The surface this nanobody covers is a mostly helical patch on a transcriptional regulator from Methanocella. It combines the N-terminal loop and first helix with a helix near the C-terminus, and has small hydrophobic side chains flanked by glutamates.

Target sequence: MAEATVEELAGYVSGSVKRKQIVDVLNKNGSETFEALGKLTRTPRNMLEKVLKDMLEKGVIKKQNDAYALTENGVAVVNVLHSMR

Starting nanobody: QVQLVESGGGLVQAGGSLRLSCAASGRTYLIITAGWFRQAPGKEREFVAAIIIYRSKTYYADSVKGRFTISRDNAKNTVYLQMNSLKPEDTAVYYCAATNRLTTDVRDPSTYSYWGQGTQVTVSS

Structure prediction before any mutation:
Amino acid sequence: MAEATVEELAGYVSGSVKRKQIVDVLNKNGSETFEALGKLTRTPRNMLEKVLKDMLEKGVIKKQNDAYALTENGVAVVNVLHSMR
Amino acid sequence: QVQLVESGGGLVQAGGSLRLSCAASGRTYLIITAGWFRQAPGKEREFVAAIIIYRSKTYYADSVKGRFTISRDNAKNTVYLQMNSLKPEDTAVYYCAATNRLTTDVRDPSTYSYWGQGTQVTVSS
């Protein structure tokens, strides 16, 4: 049926301070390890694991080796969020 | 919410070139993928080319590979189709299309949310 629109995924990201922070870090830096994300976003391990799992399932981020990066959909979301600000 | 207007069509001799433009207005930041489709008399609308806006990934129908190039202006509101080595069988109404859907088959017209009115390209022998 209907696939998600960029507005819907942008709402998902912007609805959480942590999801927004993770997206912004990955947009700026390209990719980051789990440990780096925790430090850069000041997010405890337990919370970071849950947030990253959900973002992986939503298709905003991808994991390659030991690092996380934005997917094509994640990049599109950044563009929308920046255009709305 | 997004309006698309094609231009650049016309009559050209076989072997000639044309450049089509697709100007977008409105909430253009919603455009994730833009494409060109065409429809000749008595035929179904067919895919010509597409571009994923933010990573410059391009796709072409086999019948136009090597002759047509889709590109985007750095100003980000206009998409082009450069058509070289034109043939009479390229004669058609060309439509610009765009979508805000995140997961799309770029070749499938049903996945595109926004469409222009079309511009006629006629290639004479």
């Amino acid at each position: 049926m209907a696939e998600a629109t960029v507005e819907e995924l942008a709402g998902y990201v912007s609805g959480s301070v942590k999801r927004k922070q993770i997206v912004d870090v990955l947009n700026k830096n390209g990719s980051e390890t789990f440990e780096a994300l925790g430090k850069l976003t000041r997010t405890p391990r337990n919370m970071l694991e849950k947030v990253l799992k959900d973002m992986l399932e939503k298709g905003v981020i991808k994991k390659q080796n030991d690092a996380y990066a934005l997917t094509e959909n994640g990049v599109a979301v950044v563009n929308v969020l920046h255009s709305m600000r | 919410q997004v309006q698309l207007v094609e231009s650049g069509g016309g009559l050209v001799q076989a072997g000639g070139s044309l450049r089509l433009s697709c100007a977008a207005s409105g909430r253009t930041y919603l455009i994730i993928t833009a494409g060109w489709f065409r429809q000749a008399p008595g035929k179904e609308r067919e895919f010509v080319a597409a571009i994923i806006i933010y990573r410059s990934k391009t796709y072409y129908a086999d019948s136009v590979k090597g002759r047509f190039t889709i590109s985007r202006d750095n100003a980000k509101n206009t998409v082009y189709l450069q058509m070289n080595s034109l043939k009479p069988e390229d004669t058609a109404v060309y439509y610009c299309a765009a979508t805000n859907r995140l997961t799309t088959d770029v070749r499938d017209p049903s996945t595109y949310s926004y469409w222009g009115q079309g511009t006629q390209v006629t290639v004479s022998s």

All structures and binding changes here come from a computational model, and none has been measured. Numbering is sequential along each chain, with no antibody scheme applied.

At the start, CDR1 rests Tyr29 on the target's Val80 and Ser83, Leu30 on Glu7, and Ile32 on Val6. CDR2 sets Tyr54 and Arg55 against the helix bearing target Glu72, Val75 and Ala76, while CDR3 runs along the target's N-terminal stretch. Each round modifies the best design so far and is compared with it.

Following Y29N, predicted binding is reduced. Tyr29 lays its ring on the target's Val80 and Ser83, and with asparagine the model cannot place the binder reliably. A short, polar amide is probably a poor cover for valine. The starting design stays.

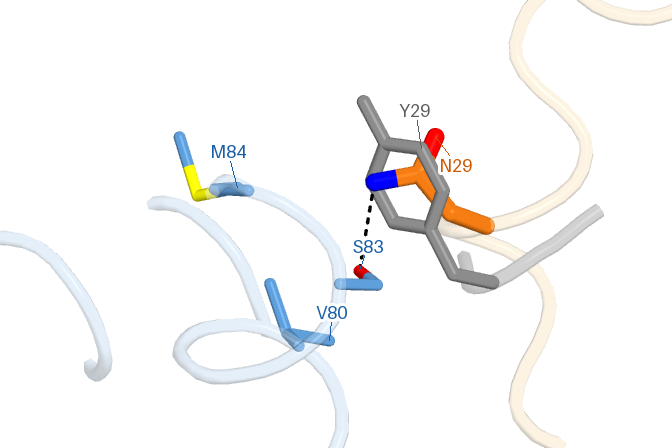
Y29N beside target Val80, Ser83 and Met84, with the old side chain gray, the new one orange and the target's residues blue. Each close-up shows one of several predicted models, with close polar atoms joined by dashes; the description keeps to bonds found in a majority of the models.

When it comes to Y54L/N100S, predicted binding gets much better. In CDR2, leucine keeps tyrosine's contact with target Ala76 but leaves Val75. In CDR3, serine gives up asparagine's packing on target Thr5 while retaining a backbone hydrogen bond to Val6 and a hydrogen bond to Glu7. The smaller side chains may fit more easily, though the contacts alone do not explain the gain or say which swap supplies it. Both are carried forward.

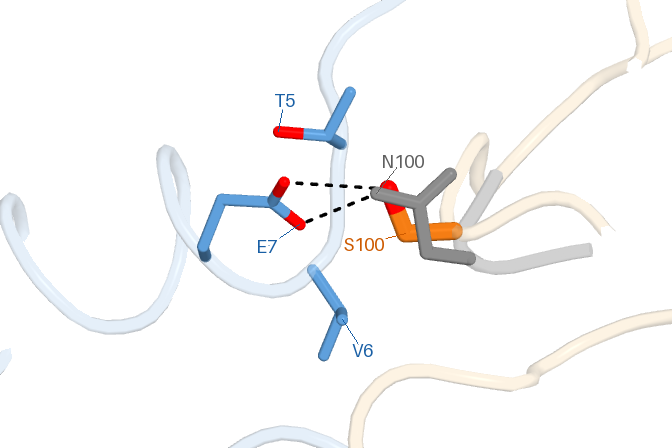
N100S with target Thr5, Val6 and Glu7.

Next is I32V/L102V, and the predicted outcome is a large loss of affinity. Val32 still touches target Val6. Leu102, in CDR3, lies among target Ala4, Thr5, Val6, Leu9 and Asn73 and makes a backbone hydrogen bond to Ala4; valine keeps all of this except Thr5. Trimming both side chains may loosen the packing around Val6, but their effects cannot be separated.

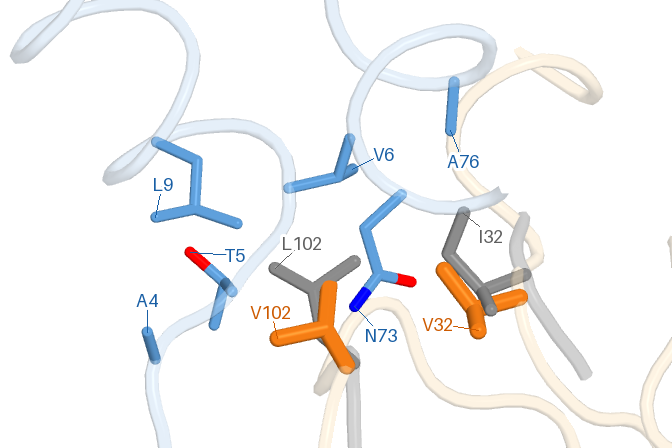
I32V/L102V with target Ala4, Thr5, Val6, Leu9, Asn73 and Ala76.

The binder bearing L30W/I32E is predicted to stick far worse than the best design so far. Leu30's contact with target Glu7 and Ile32's with Val6 give way to an uncertain binding geometry. Tryptophan may be too bulky, or glutamate may be unwelcome beside a valine on an already acidic surface.

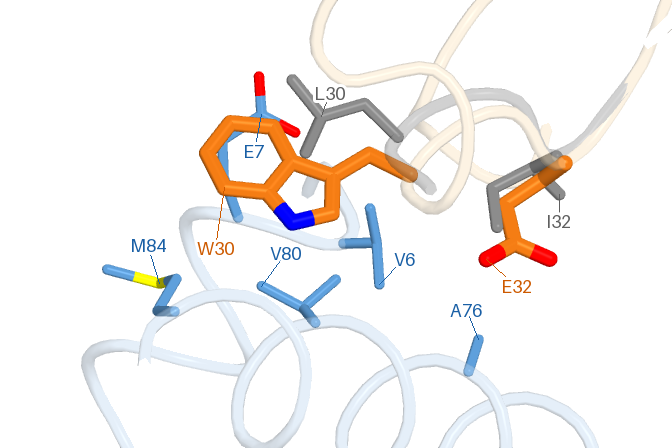
L30W/I32E laid onto the earlier design's pose, with target Val6, Glu7, Ala76, Val80 and Met84.

After Y29H/L102P, computed binding is sharply reduced, and again no dependable pose emerges. Histidine offers target Val80 a smaller, more polar ring than tyrosine. Proline lacks both leucine's reach and a backbone NH, so it could disturb the pairing with target Ala4. Either swap could be responsible.

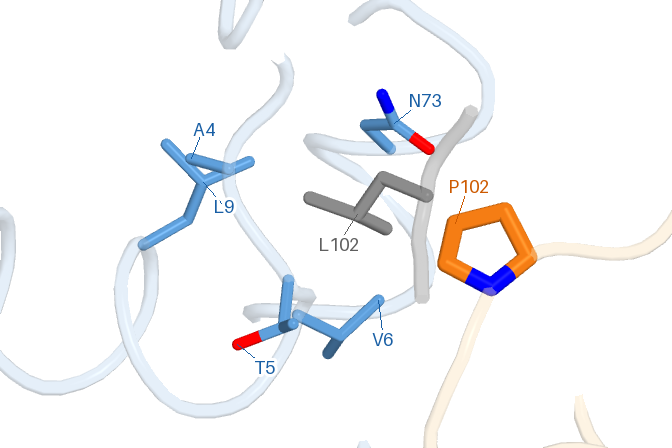
L102P with target Ala4, Thr5, Val6, Leu9 and Asn73.

With R55F, predicted binding gets worse. Arg55 lies against target Glu72 and forms a salt bridge with it. Phenylalanine still touches Glu72 and adds Val75, which the binder's Leu54 now reaches too. The extra hydrophobic contact apparently does not repay the lost charge pair, and Arg55 stays.

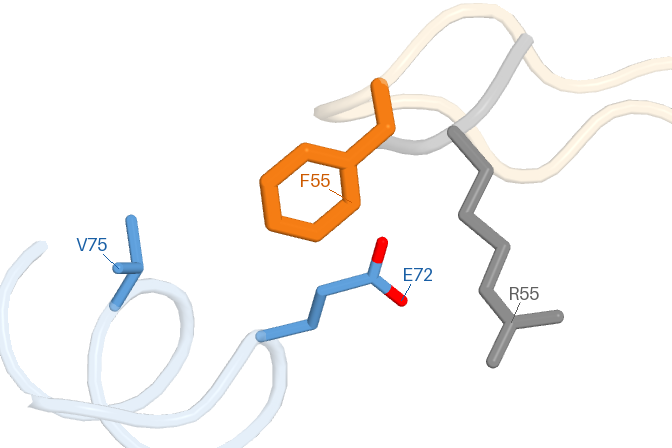
R55F with target Glu72 and Val75.

For T103N, the prediction is a gain of affinity. Thr103, in CDR3, only grazes target Ala4 in the best design so far, whereas asparagine hydrogen-bonds to target Asn73. Its amide reaches farther than threonine's hydroxyl, which plausibly lets a nearly idle position find a polar partner. The binder's Leu54 also picks up target Val75. Asn103 joins Leu54 and Ser100 in the best design so far.

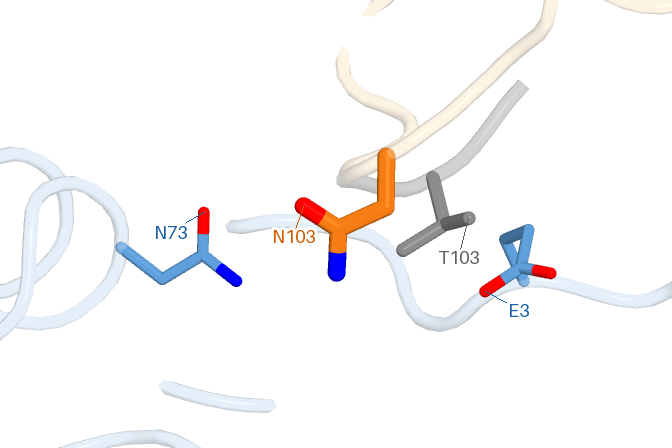
T103N with target Glu3 and Asn73.

A binder carrying L30N/S100W is expected to hold the target much less well. Both original residues engage target Glu7, Leu30 by packing and Ser100 by a hydrogen bond, and the variant has no trustworthy placement. Tryptophan may crowd the spot where the CDR3 backbone meets target Val6, although the loss of leucine could also matter.

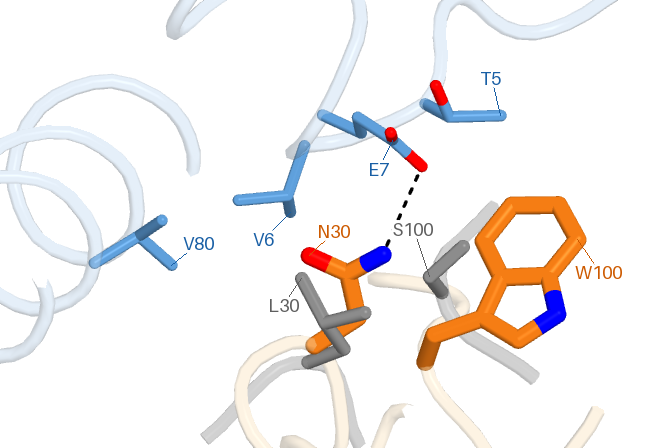
L30N/S100W with target Thr5, Val6, Glu7 and Val80.

Following L30F/I32K, predicted binding drops steeply. Phe30 keeps leucine's contact with target Glu7 and adds Val80. Lys32 stays on Val6 and reaches Glu72 to form a salt bridge, while the binder's Leu54 gains target Asn79. These richer contacts do not explain the result. Partly burying a charge where isoleucine sat may be costly, or the phenylalanine ring may fit poorly.

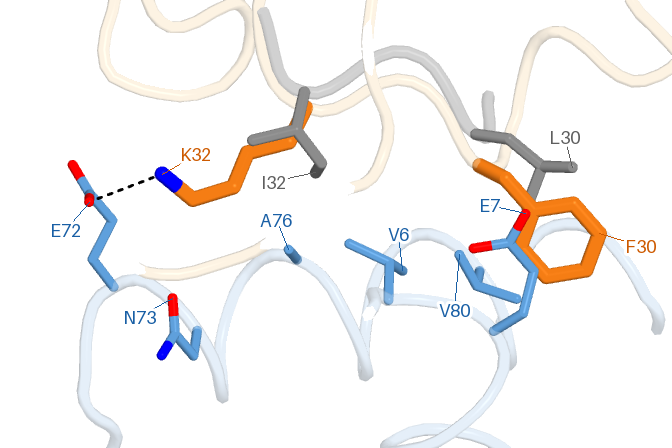
L30F/I32K with target Val6, Glu7, Glu72, Asn73, Ala76 and Val80.

As for R55F/L102V, modelled binding gets worse. Phe55 again trades the salt bridge to target Glu72 for contact with Val75. Val102 keeps the backbone bond to Ala4 but loses Thr5, and the binder's Ser100 loses its hydrogen bond to Glu7. Since R55F alone already costs predicted affinity, valine's share is unclear.

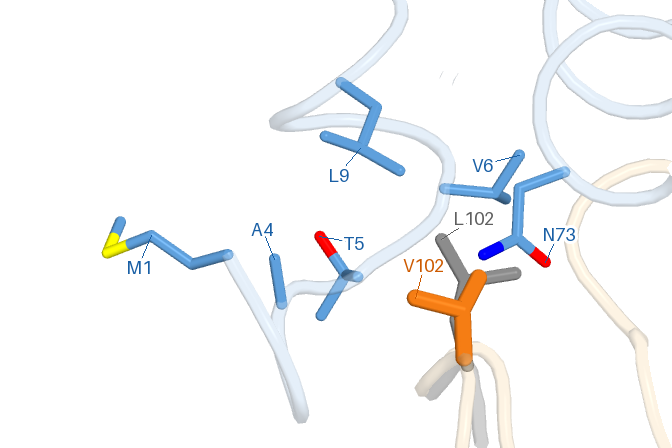
L102V with target Met1, Ala4, Thr5, Val6, Leu9 and Asn73.

The next swap is L54A, with a large predicted loss of affinity. Leu54 covers target Val75 and Ala76, while alanine makes no lasting contact with the target. A methyl group seems too short to reach this hydrophobic face of the helix.

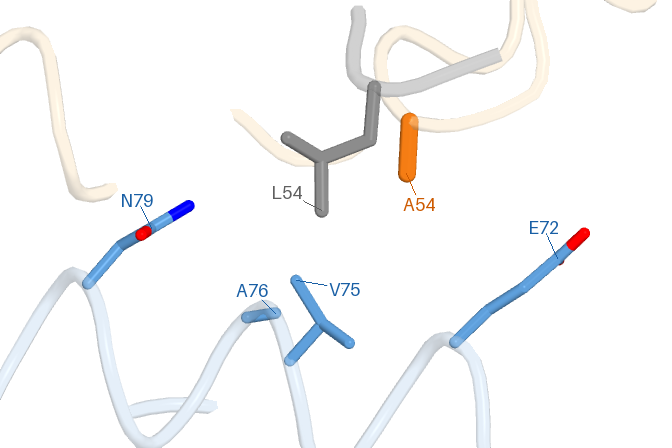
L54A with target Glu72, Val75, Ala76 and Asn79.

The binder bearing L54Y is predicted to stick far worse than the best design so far. Restoring the original tyrosine keeps target Ala76 but gives up Val75. With alanine also unfavorable, the site appears to prefer a medium aliphatic side chain to either a tiny one or a large, rigid ring. This suggests that Y54L contributes to the earlier gain from Y54L/N100S.

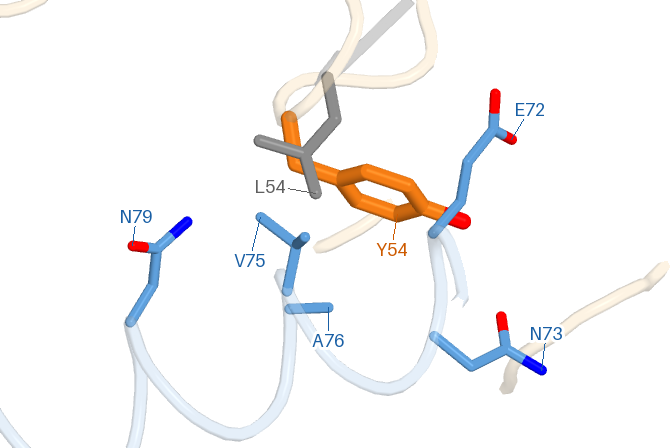
L54Y with target Glu72, Asn73, Val75, Ala76 and Asn79.

After L102G, predicted binding is greatly reduced, and the model no longer settles on a pose. Glycine could in principle keep the backbone bond to target Ala4, but it has no side chain to set against Thr5, Val6, Leu9 and Asn73, and it makes the loop more flexible. Leu102 therefore looks like an anchor for CDR3.

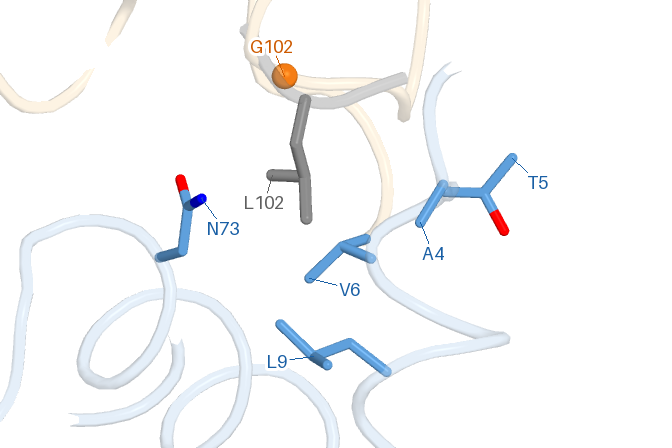
L102G laid onto the earlier design's pose, with target Ala4, Thr5, Val6, Leu9 and Asn73.

When it comes to L54A/L102V, computed binding gets much worse. The swaps shorten the leucines facing target Val75 and Ala76 on one side and Val6 and Leu9 on the other. L54A alone is enough for a large predicted loss, but here the binder's placement also becomes uncertain, perhaps because both hydrophobic footholds weaken together.

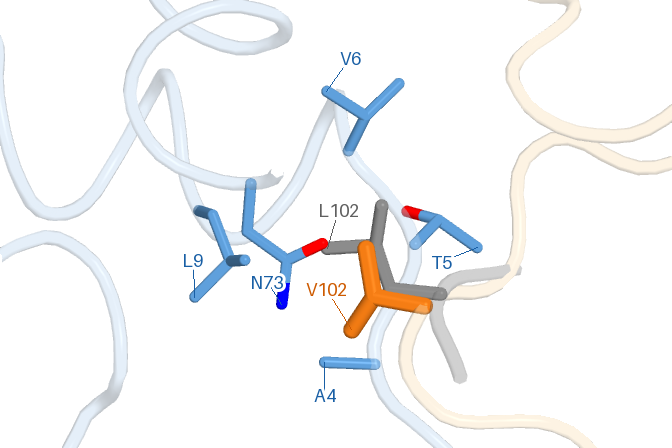
L102V with target Ala4, Thr5, Val6, Leu9 and Asn73.

For S100G, the predicted outcome is a large loss of affinity. Glycine preserves the backbone bond to target Val6 but has no hydroxyl to offer Glu7. The binder's Arg27 forms a new salt bridge with Glu7, evidently without making up the difference. Serine's hydrogen bond probably matters, and glycine may loosen the loop as well.

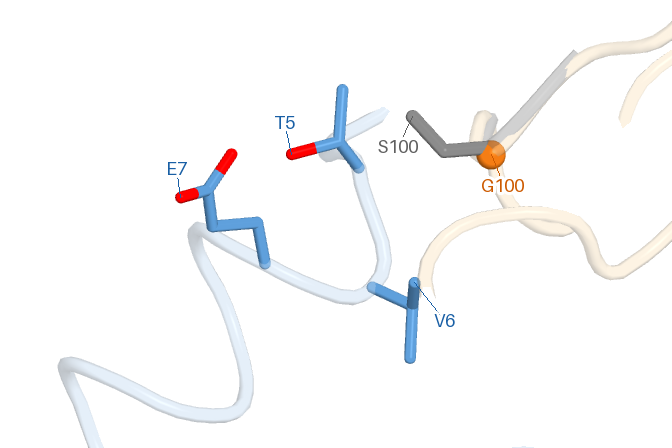
S100G with target Thr5, Val6 and Glu7.

A binder with L54A/R101K is expected to stick far less well. Ala54 once more loses touch with target Val75 and Ala76. In CDR3, Arg101 only brushes target Glu3, Ala4 and Thr5, and lysine keeps the positive charge and a light touch on Ala4 and Thr5. L54A could account for the drop, so little is learned about position 101.

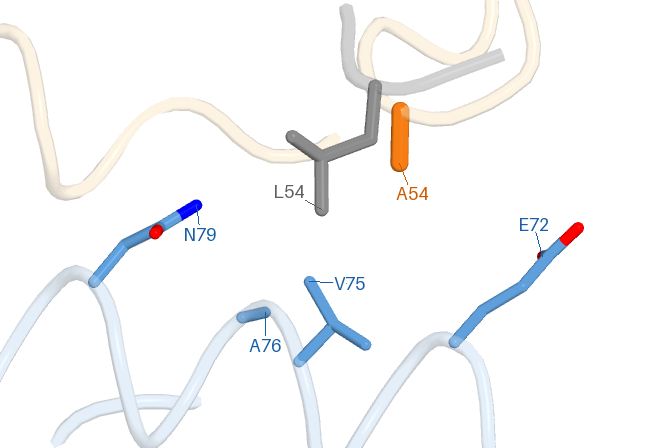
L54A with target Glu72, Val75, Ala76 and Asn79.

Following S100Y, predicted binding is strongly reduced. Serine's bonds to target Val6 and Glu7 give way to a complex the model cannot place with confidence. Tyrosine also has a hydroxyl, but at the far end of a bulky ring. As the tryptophan variant hints, there seems to be little room where the two backbones meet.

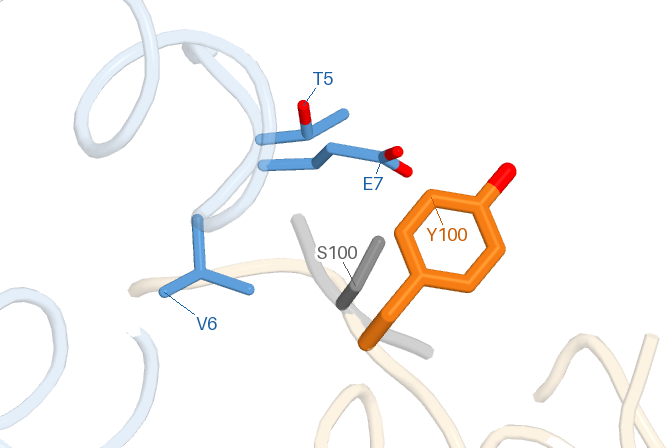
S100Y with target Thr5, Val6 and Glu7.

The best design overall carries Y54L/N100S/T103N. It is predicted to bind far better than the starting nanobody, and its modelled interface is moderately confident.

Final sequence: QVQLVESGGGLVQAGGSLRLSCAASGRTYLIITAGWFRQAPGKEREFVAAIIILRSKTYYADSVKGRFTISRDNAKNTVYLQMNSLKPEDTAVYYCAATSRLNTDVRDPSTYSYWGQGTQVTVSS

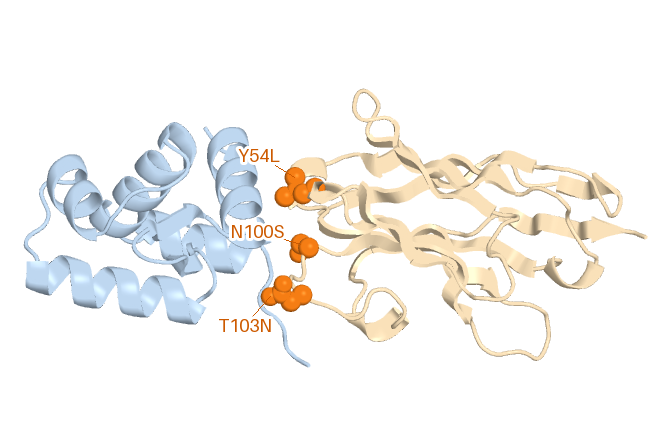
The whole final complex, with the target pale blue, the binder pale orange and the Y54L/N100S/T103N side chains as orange spheres.

Against this target, the predictions favor a CDR3 that pairs its backbone with target Ala4 and Val6. Within that loop they favor a small hydrogen-bonding residue at 100 for Glu7, leucine at 102 against Val6 and Leu9, and asparagine at 103 for Asn73. In CDR2 they favor leucine at 54 over target Val75 and Ala76, and a positive charge at 55 for Glu72. In CDR1, Tyr29 is best kept on target Val80 and Ser83. Leu30 and Ile32 also look worth keeping, though they are only ever changed in paired swaps.

The predictions argue against glycine or large aromatics at 100, glycine at 102, alanine or tyrosine at 54, a short polar residue at 29, and trading the salt bridge at 55 for hydrophobic contact. Side chains sized to their sites fare best, and added contacts alone are no sign of better predicted binding.